# Design review: a minibinder against Marinomonas molybdenum cofactor guanylyltransferase

The target was molybdenum cofactor guanylyltransferase from Marinomonas.

Target sequence: MSDKFDVTALVLAGGEAQRMGGVDKGLQLYAGRTLIEIMMALVKPVSQQQFISANRSLVVYQTLSNTVVTDVAPWQGIGPLGGLFAILDRLTTSHLLLLPCDTPRFSAEALKCLLQAAEQAPELIHFIETESGPQPLHAVLPVAALKQSLPIFLAQTEHFGVMSFYKQIGRQAVYWEHDEELVNINYLDQLAP

Starting binder sequence: SIDEDLLSGEQKEALEASRRGARAVVRERYKELLAQVKAEGGVSPSELLRRFLREIAKVLASR

Modelled complex:
């Protein structure tokens, strides 16, 4: 029964600034699969619904997921908060799981730890932190608070920092000991065998 | 929608300036909305969001 903790996943395929090399980051391959396919497979078992946030290559992403959202005016091009705003009116679950696409080694174990922390303190935003520091885009956000606070935040500032926004709701770091799971694809490409 | 990949640097700057201007107008409309909602004794967060989305649409249609 419990409908008091359920999750919509939003995976960020990347923004305009991530086009170096001519291919959207979400469509880069890791171990024979696109980054977006890897991350969608990770979130599917733990979520009621899954969205891809993308602002380019929409037709391609639509072949990979039934539900693709794009930033909406006037908050296009402001970073991850634009993607969050674009989905607000479509959220029907108690919580939103936010992940970027560019950490293909992020594990189901780390994700479970993050979700368990959010369930134990459901009013707070929970985000991963490792030895390398906070990872604000690996996060679980309470939907009611998001709907209440994000429009206010966006209406008051031209500073669209994710952590600044998280402070308005209240946030808690969830320490994860395996920093190597948070390594992004660009670093992994430099280490490729 | 506009395919930003086809825009020149000058066109991109003009687009961003337009978006910044629209955000400024939206901010003023949101302040007015909050005052109206307060005068009504408050509304649910979902109702406030729906009203805000309508104000955004009006601003965008007028530009």
């Amino acid at each position: 029964m419990s409908d008091k903790f359920d999750v919509t996943a939003l995976v960020l395929a990347g923004g305009e600034a991530q086009r170096m090399g001519g291919v959207d980051k979400g469509l880069q391959l890791y171990a024979g699969r696109t980054l977006i396919e890897i991350m969608m497979a990770l979130v599917k078992p733990v979520s009621q619904q899954q969205f891809i946030s993308a602002n380019r290559s929409l037709v391609v992403y639509q072949t990979l997921s039934n539900t693709v959202v794009t930033d909406v005016a006037p908050w296009q091009g402001i970073g991850p908060l634009g993607g969050l705003f674009a989905i607000l009116d479509r959220l029907t679950t108690s919580h939103l799981l936010l992940l970027p696409c560019d950490t293909p080694r992020f594990s189901a174990e780390a994700l479970k730890c993050l979700l368990q922390a959010a369930e134990q303190a459901p009013e707070l935003i929970h985000f991963i932190e490792t030895e390398s520091g906070p990872q604000p885009l690996h996060a679980v956000l309470p939907v009611a608070a998001l709907k209440q606070s994000l429009p206010i935040f966006l209406a008051q500032t031209e500073h669209f920092g994710v952590m600044s926004f998280y402070k308005q709701i209240g946030r808690q770091a969830v320490y994860w000991e395996h920093d190597e799971e948070l390594v992004n694809i660009n670093y992994l490409d430099q280490l490729a065998p | 929608s506009i395919d930003e990949d086809l825009l020149s640097g000058e066109q991109k700057e003009a687009l961003e300036a337009s978006r910044r201007g629209a955000r400024a107008v939206v901010r003023e409309r949101y302040k007015e909305l909050l005052a109206q909602v307060k005068a009504e004794g408050g509304v649910s967060p979902s109702e406030l969001l729906r009203r805000f989305l309508r104000e955004i649409a009006k601003v965008l249609a007028s530009r």

All structures and binding outcomes here were predicted by computation, and none was measured.

## 1. p.Phe52Asn and p.Leu53Phe

Both mutations fell in the binder's second helix, where Phe52 lay against target Trp75, Phe85 and Pro151, and Leu53 against target Phe85 and Asp89. The pair underperformed the starting design in silico, and no reliable binding arrangement emerged. Small, polar asparagine probably could not cover the hydrophobic patch as phenylalanine had, although the added bulk at position 53 may also have mattered.

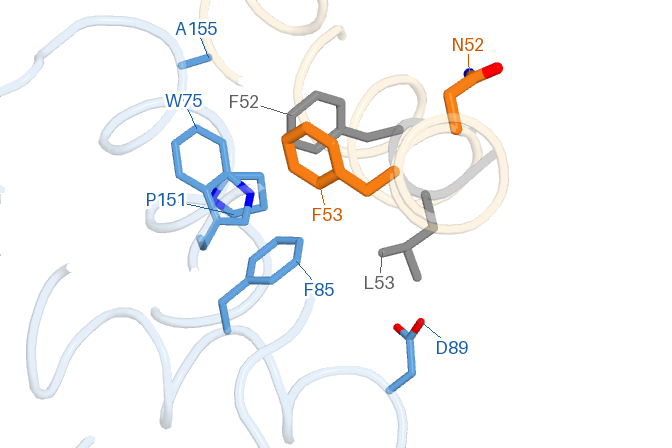
Mutations p.Phe52Asn and p.Leu53Phe, with old side chains gray, new ones orange, and target Trp75, Phe85, Asp89 and Pro151 blue. These views use one predicted model apiece and draw its polar contacts as dashes; a bond that most other predictions lack is treated as absent in the text.

## 2. p.Arg19Thr and p.Pro45Gln

Binder Arg19, in the first helix, hydrogen-bonded to target Gln76, while Pro45, in the second, rested on target Gln148. This step was computed to be neutral and was not kept. Thr19 retained the hydrogen bond and also met target Pro74, whereas Gln45 only grazed Gln148. The binder shifted, gaining a hydrogen bond from its Tyr30 to target Gln156 but losing the salt bridge from its Arg23 to target Glu158, so gains and losses may have balanced.

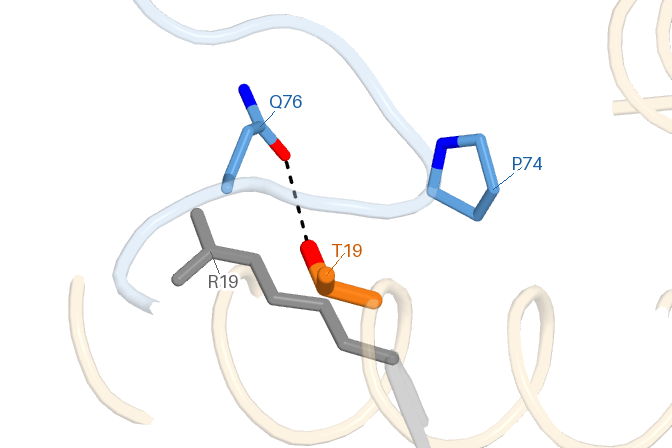
Mutation p.Arg19Thr beside target Pro74 and Gln76.

## 3. p.Arg23Tyr

From the first helix, binder Arg23 hydrogen-bonded to the backbone of target Pro74, lay along Pro74, Trp75 and Phe160, and paired with Glu158. Tyrosine was predicted to destabilize the complex severely. The variant could not be placed with confidence, suggesting that a rigid, neutral ring could not replace arginine's combination of reach, hydrogen bonding and charge.

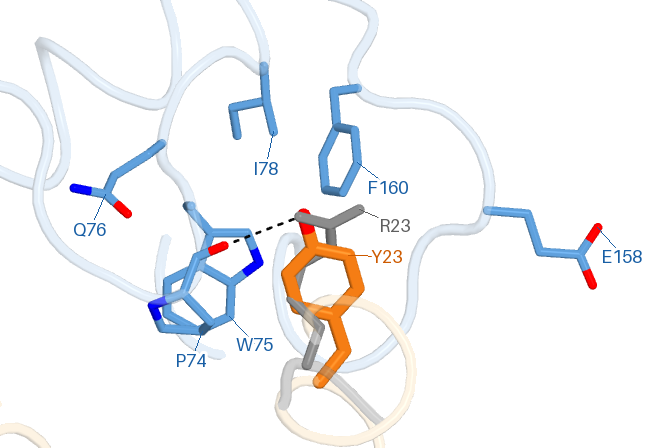
Mutation p.Arg23Tyr with target Pro74, Trp75, Glu158 and Phe160.

## 4. p.Asp5Glu

Asp5, in a binder loop, touched target Arg19 and formed a salt bridge with target Arg56. Glutamate performed on a par with the parent sequence in silico and was set aside. It kept the salt bridge and leaned on target Gln18, so the loop apparently accommodated a longer acid without benefit.

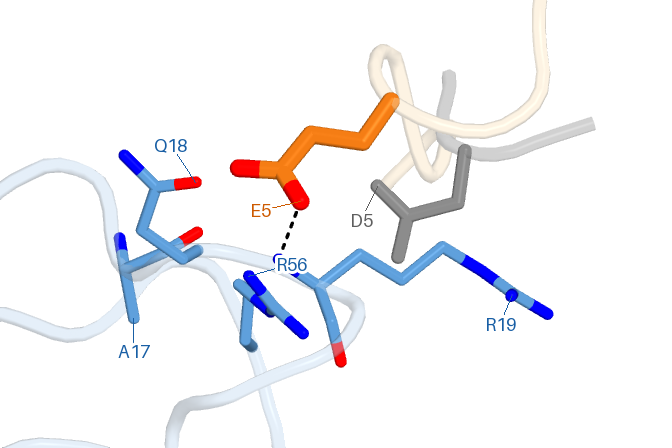
Mutation p.Asp5Glu near target Gln18, Arg19 and Arg56, with the old binder overlaid on the new pose.

## 5. p.Asp5Asn

This mutation removed the charge through which binder Asp5 paired with target Arg56. Predicted stability hardly changed, and the parent sequence stayed. Asn5 only brushed target Glu16, Gln18 and Arg56, implying that the salt bridge had contributed little.

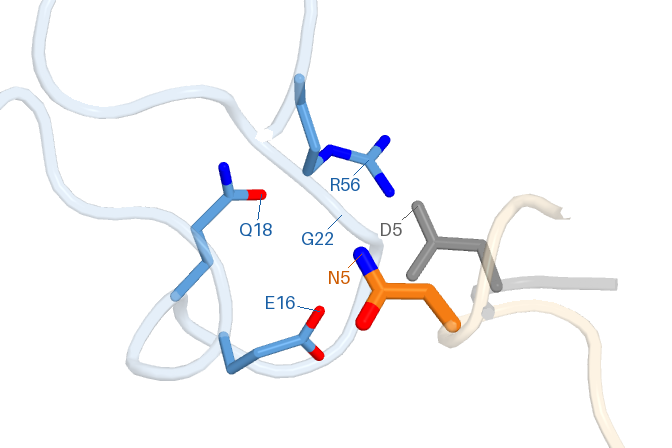
Mutation p.Asp5Asn near target Glu16, Gln18 and Arg56, with the old binder overlaid on the new pose.

## 6. p.Leu53Met

Binder Leu53, which touched target Phe85 and Asp89, became a more flexible hydrophobic residue. The exchange was computed to be neutral and was not carried forward. Met53 kept only the Phe85 contact, so leucine's nonpolar contact with charged Asp89 had probably offered little.

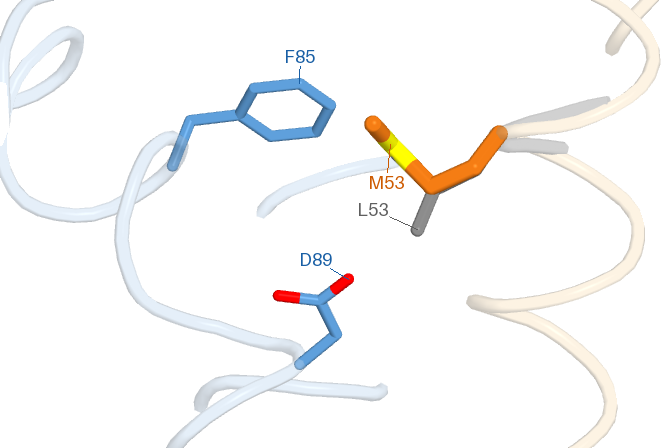
Mutation p.Leu53Met beside target Phe85 and Asp89.

## 7. p.Leu49Asp

Leu49, in the binder's second helix, nestled against target Leu88, Asp89 and Lys147. Aspartate was computed to be strongly unfavorable, and no dependable pose was found. The likely cause was lost hydrophobic packing, compounded by a negative charge placed next to Asp89.

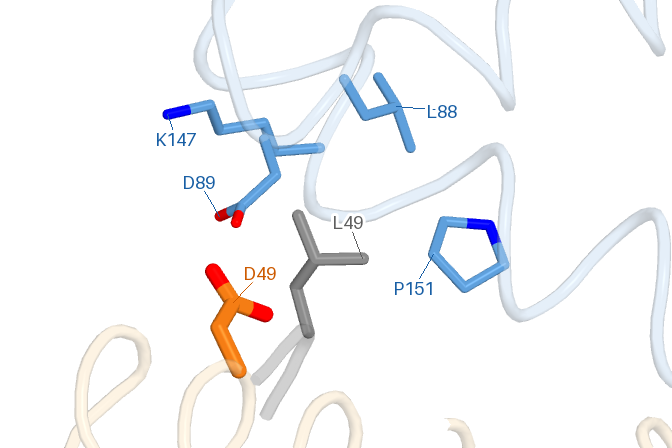
Mutation p.Leu49Asp superimposed on the earlier design's pose, with target Leu88, Asp89 and Lys147.

## 8. p.Asp5Tyr and p.Arg23Phe

Aromatic rings replaced binder Asp5, the partner of target Arg56, and binder Arg23, which engaged target Pro74, Trp75, Glu158 and Phe160. In silico, the variant underperformed the parent sequence by a wide margin. Its placement was uncertain. Losing Arg23 was the likelier cause, given step 3, but neither of these mutations was tested alone.

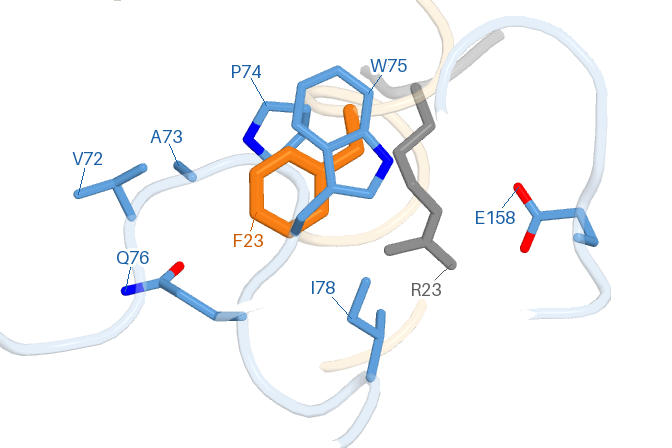
Mutation p.Arg23Phe superimposed on the earlier design's pose, with target Pro74, Trp75 and Glu158.

## 9. p.Leu34Gln

Leu34, in the binder's first helix, had no consistent contact with the target. Glutamine was predicted to stabilize the complex, and this variant became the parent sequence. Gln34 made no lasting contact either, so the contacts did not explain the gain.

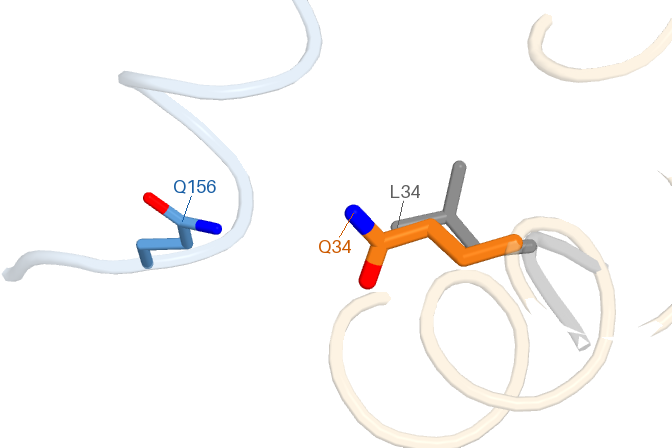
Mutation p.Leu34Gln with target Gln156.

## 10. p.Asp5Asn

In the parent sequence carrying Gln34, binder Asp5 still formed its salt bridge with target Arg56. Asparagine again made no appreciable computed difference and was not kept. It hydrogen-bonded to Arg56, perhaps standing in for the charge pair, while binder Leu49 lost touch with target Lys147.

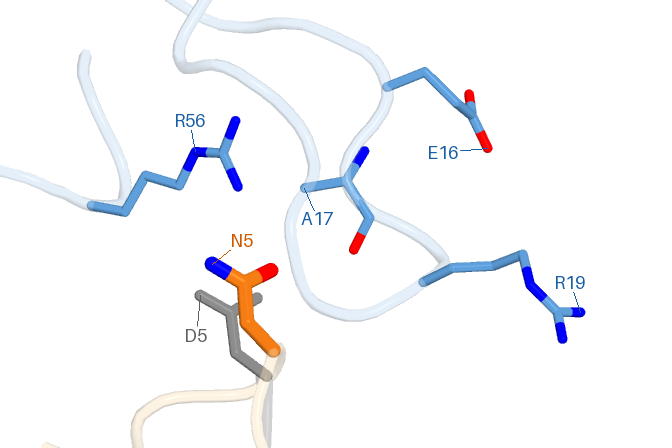
Mutation p.Asp5Asn with target Glu16, Arg19 and Arg56.

## 11. p.Arg27Gly and p.Leu49Phe

Binder Arg27, in the first helix, hydrogen-bonded to the backbone of target Ala155 and Thr157 and paired with Glu158. Binder Leu49 touched target Leu88, Asp89 and Lys147. Together the mutations were computed to be unfavorable. Gly27 scarcely reached Ala155, Phe49 traded Lys147 for target Phe85, and binder Arg19 and Tyr30 lost some packing. Glycine removed arginine's polar contacts and may have loosened the helix, though its effect could not be separated from that of the larger Phe49.

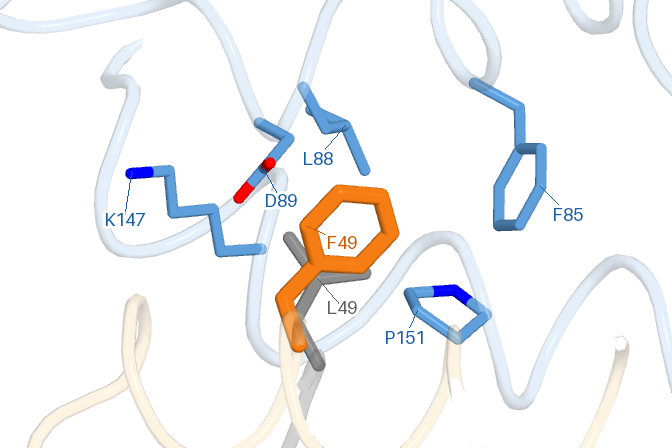
Mutation p.Leu49Phe among target Phe85, Leu88, Asp89 and Lys147.

## 12. p.Tyr30Lys and p.Phe52Tyr

Tyr30, in the binder's first helix, covered target Ile152 and Ala155, and binder Phe52 sat on target Trp75, Phe85 and Pro151. A large destabilization of the complex was predicted, with no trustworthy pose. Both mutations brought polar groups to nonpolar surfaces, and the cost of burying either the charge or the hydroxyl could have been responsible.

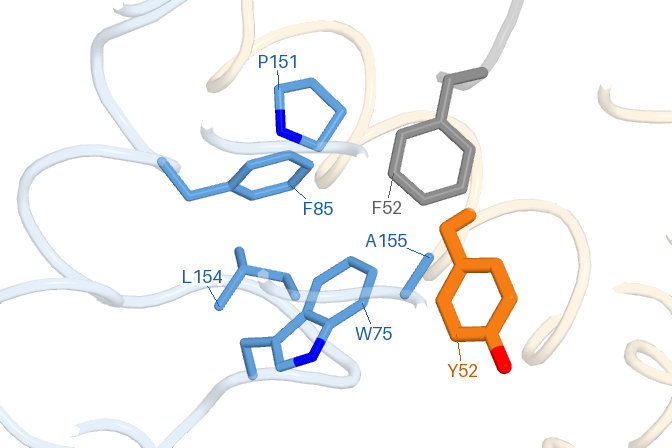
Mutation p.Phe52Tyr superimposed on the earlier design's pose, with target Trp75, Phe85 and Pro151.

## 13. p.Tyr30Ala and p.Leu53Lys

Binder Tyr30 lay on target Ile152 and Ala155, and binder Leu53 on target Phe85 and Asp89. The double mutant outperformed the parent sequence in silico, and both mutations were carried forward. Ala30 barely reached its old partners, while Lys53 formed a salt bridge with Asp89. Binder Gln34, Pro45 and Leu48 gained contacts with target Ile152, Ala144 and Gln148, respectively. The charge pair may have helped, as may closer seating once the ring was gone, but neither mutation was isolated.

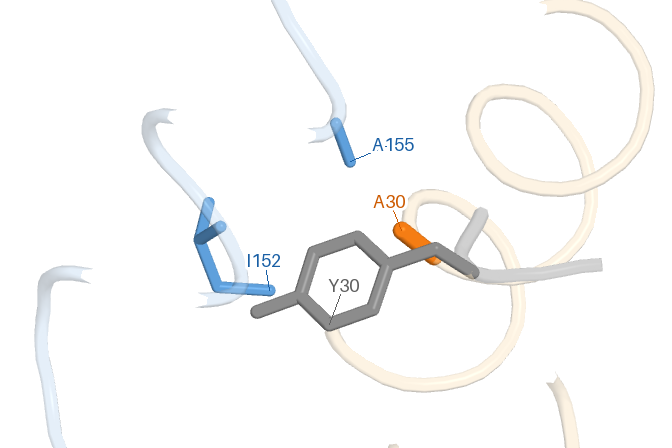
Mutation p.Tyr30Ala beside target Ile152 and Ala155.

## 14. p.Glu13Ala

Glu13, in the binder's first helix, had no regular partner on the target. Alanine was computed to be neutral, leaving the parent sequence unchanged. It likewise made no sustained contact, as would be expected outside the interface.

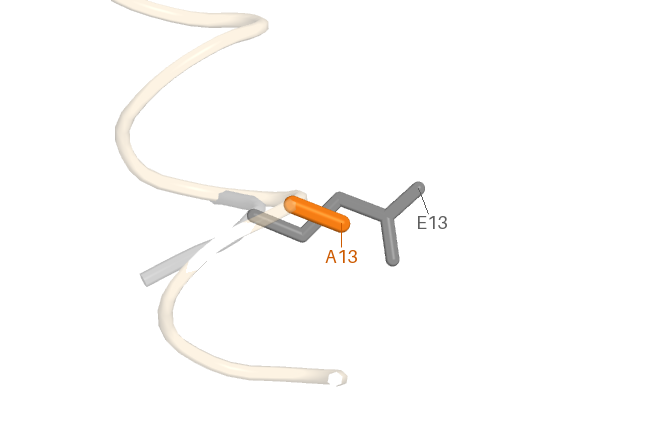
Mutation p.Glu13Ala, with no target residue close enough to be drawn.

## 15. p.Asp5Gly and p.Ile56Trp

Binder Asp5 met target Arg19 and Arg56, while binder Ile56, in the second helix, fitted against target Trp75 and Phe85. This step was predicted to destabilize the complex greatly. Gly5 only skimmed target Asn55 and Arg56, and Trp56 lay on target Ala73 and Pro74 instead of isoleucine's partners. The binder's N-terminus gained contacts, but its Arg23 lost the salt bridge to target Glu158, and its Gln34 and Pro45 lost packing. Tryptophan was probably too large for the site, although a looser glycine loop may have contributed.

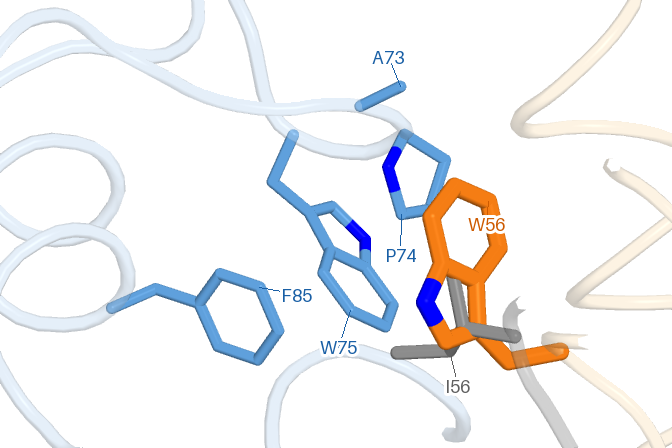
Mutation p.Ile56Trp with target Ala73, Pro74, Trp75 and Phe85.

## 16. p.Ile56Val

Binder Ile56, in contact with target Trp75 and Phe85, was shortened by one carbon. The mutation was computed to be favorable and entered the parent sequence. Val56 touched only Trp75, and binder Phe52 lost a contact with target Ile152. These losses did not explain the gain, though a smaller side chain may have eased crowding, consistent with step 15.

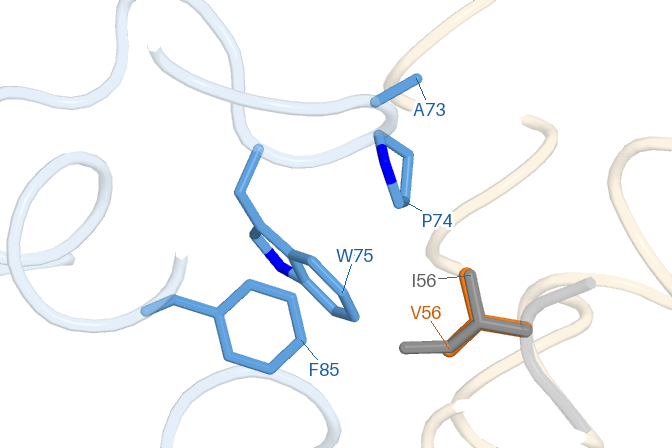
Mutation p.Ile56Val with target Ala73, Pro74, Trp75 and Phe85.

## 17. p.Ser44Gln

Ser44, in a binder loop, made no persistent target contact. Glutamine roughly matched the parent sequence in silico and was not adopted. It just reached target Gln148, apparently too lightly to matter.

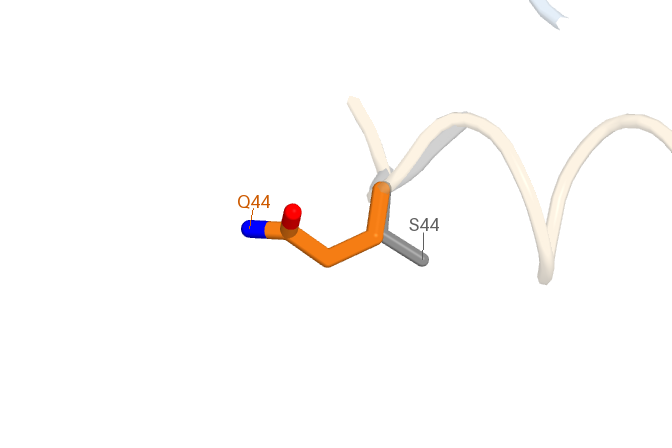
Mutation p.Ser44Gln, with no target residue near enough to be shown.

## The resulting design and the target's preferences

The best design came from step 16 and carried p.Tyr30Ala, p.Leu34Gln, p.Leu53Lys and p.Ile56Val. It far outperformed the starting design in silico, and its interface was predicted with confidence.

Final binder sequence: SIDEDLLSGEQKEALEASRRGARAVVRERAKELQAQVKAEGGVSPSELLRRFKREVAKVLASR

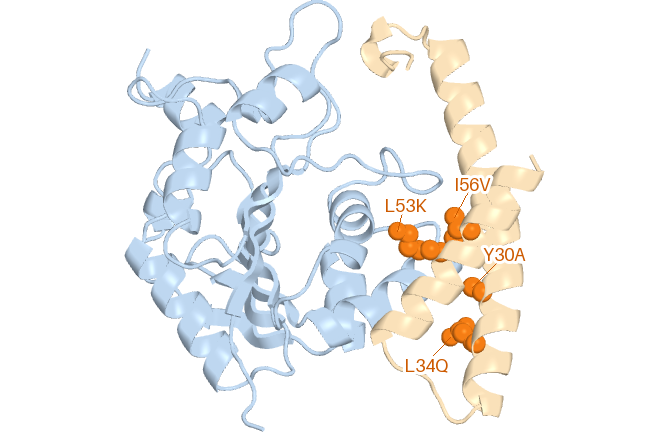
The whole final complex, with the target pale blue, the binder pale orange and side chains that differ from the start as orange spheres.

The predictions favored a hydrophobic face on the binder's second helix: Leu49 against target Leu88, Phe52 across target Trp75, Phe85 and Pro151, and a compact Val56 on Trp75. On the first helix they favored Arg23, stretched along target Pro74 and Trp75 and paired with Glu158. Binder Arg27, bonded to the backbone of target Ala155, also seemed worth keeping, on less direct evidence. Glutamine was preferred to leucine at binder position 34, and in the final model it touched target Ile152 and hydrogen-bonded to Gln156. A small Ala30 and a positive Lys53, the latter facing target Asp89, were favored as a pair.

Binder positions 5, 13, 19, 44 and 45 accepted some substitutions without predicted gain. The predictions argued most directly against an aromatic ring at 23 and an acid at 49. Paired mutations also cautioned against polar groups at 52, glycine at 27, lysine at 30 and a bulky ring at 56.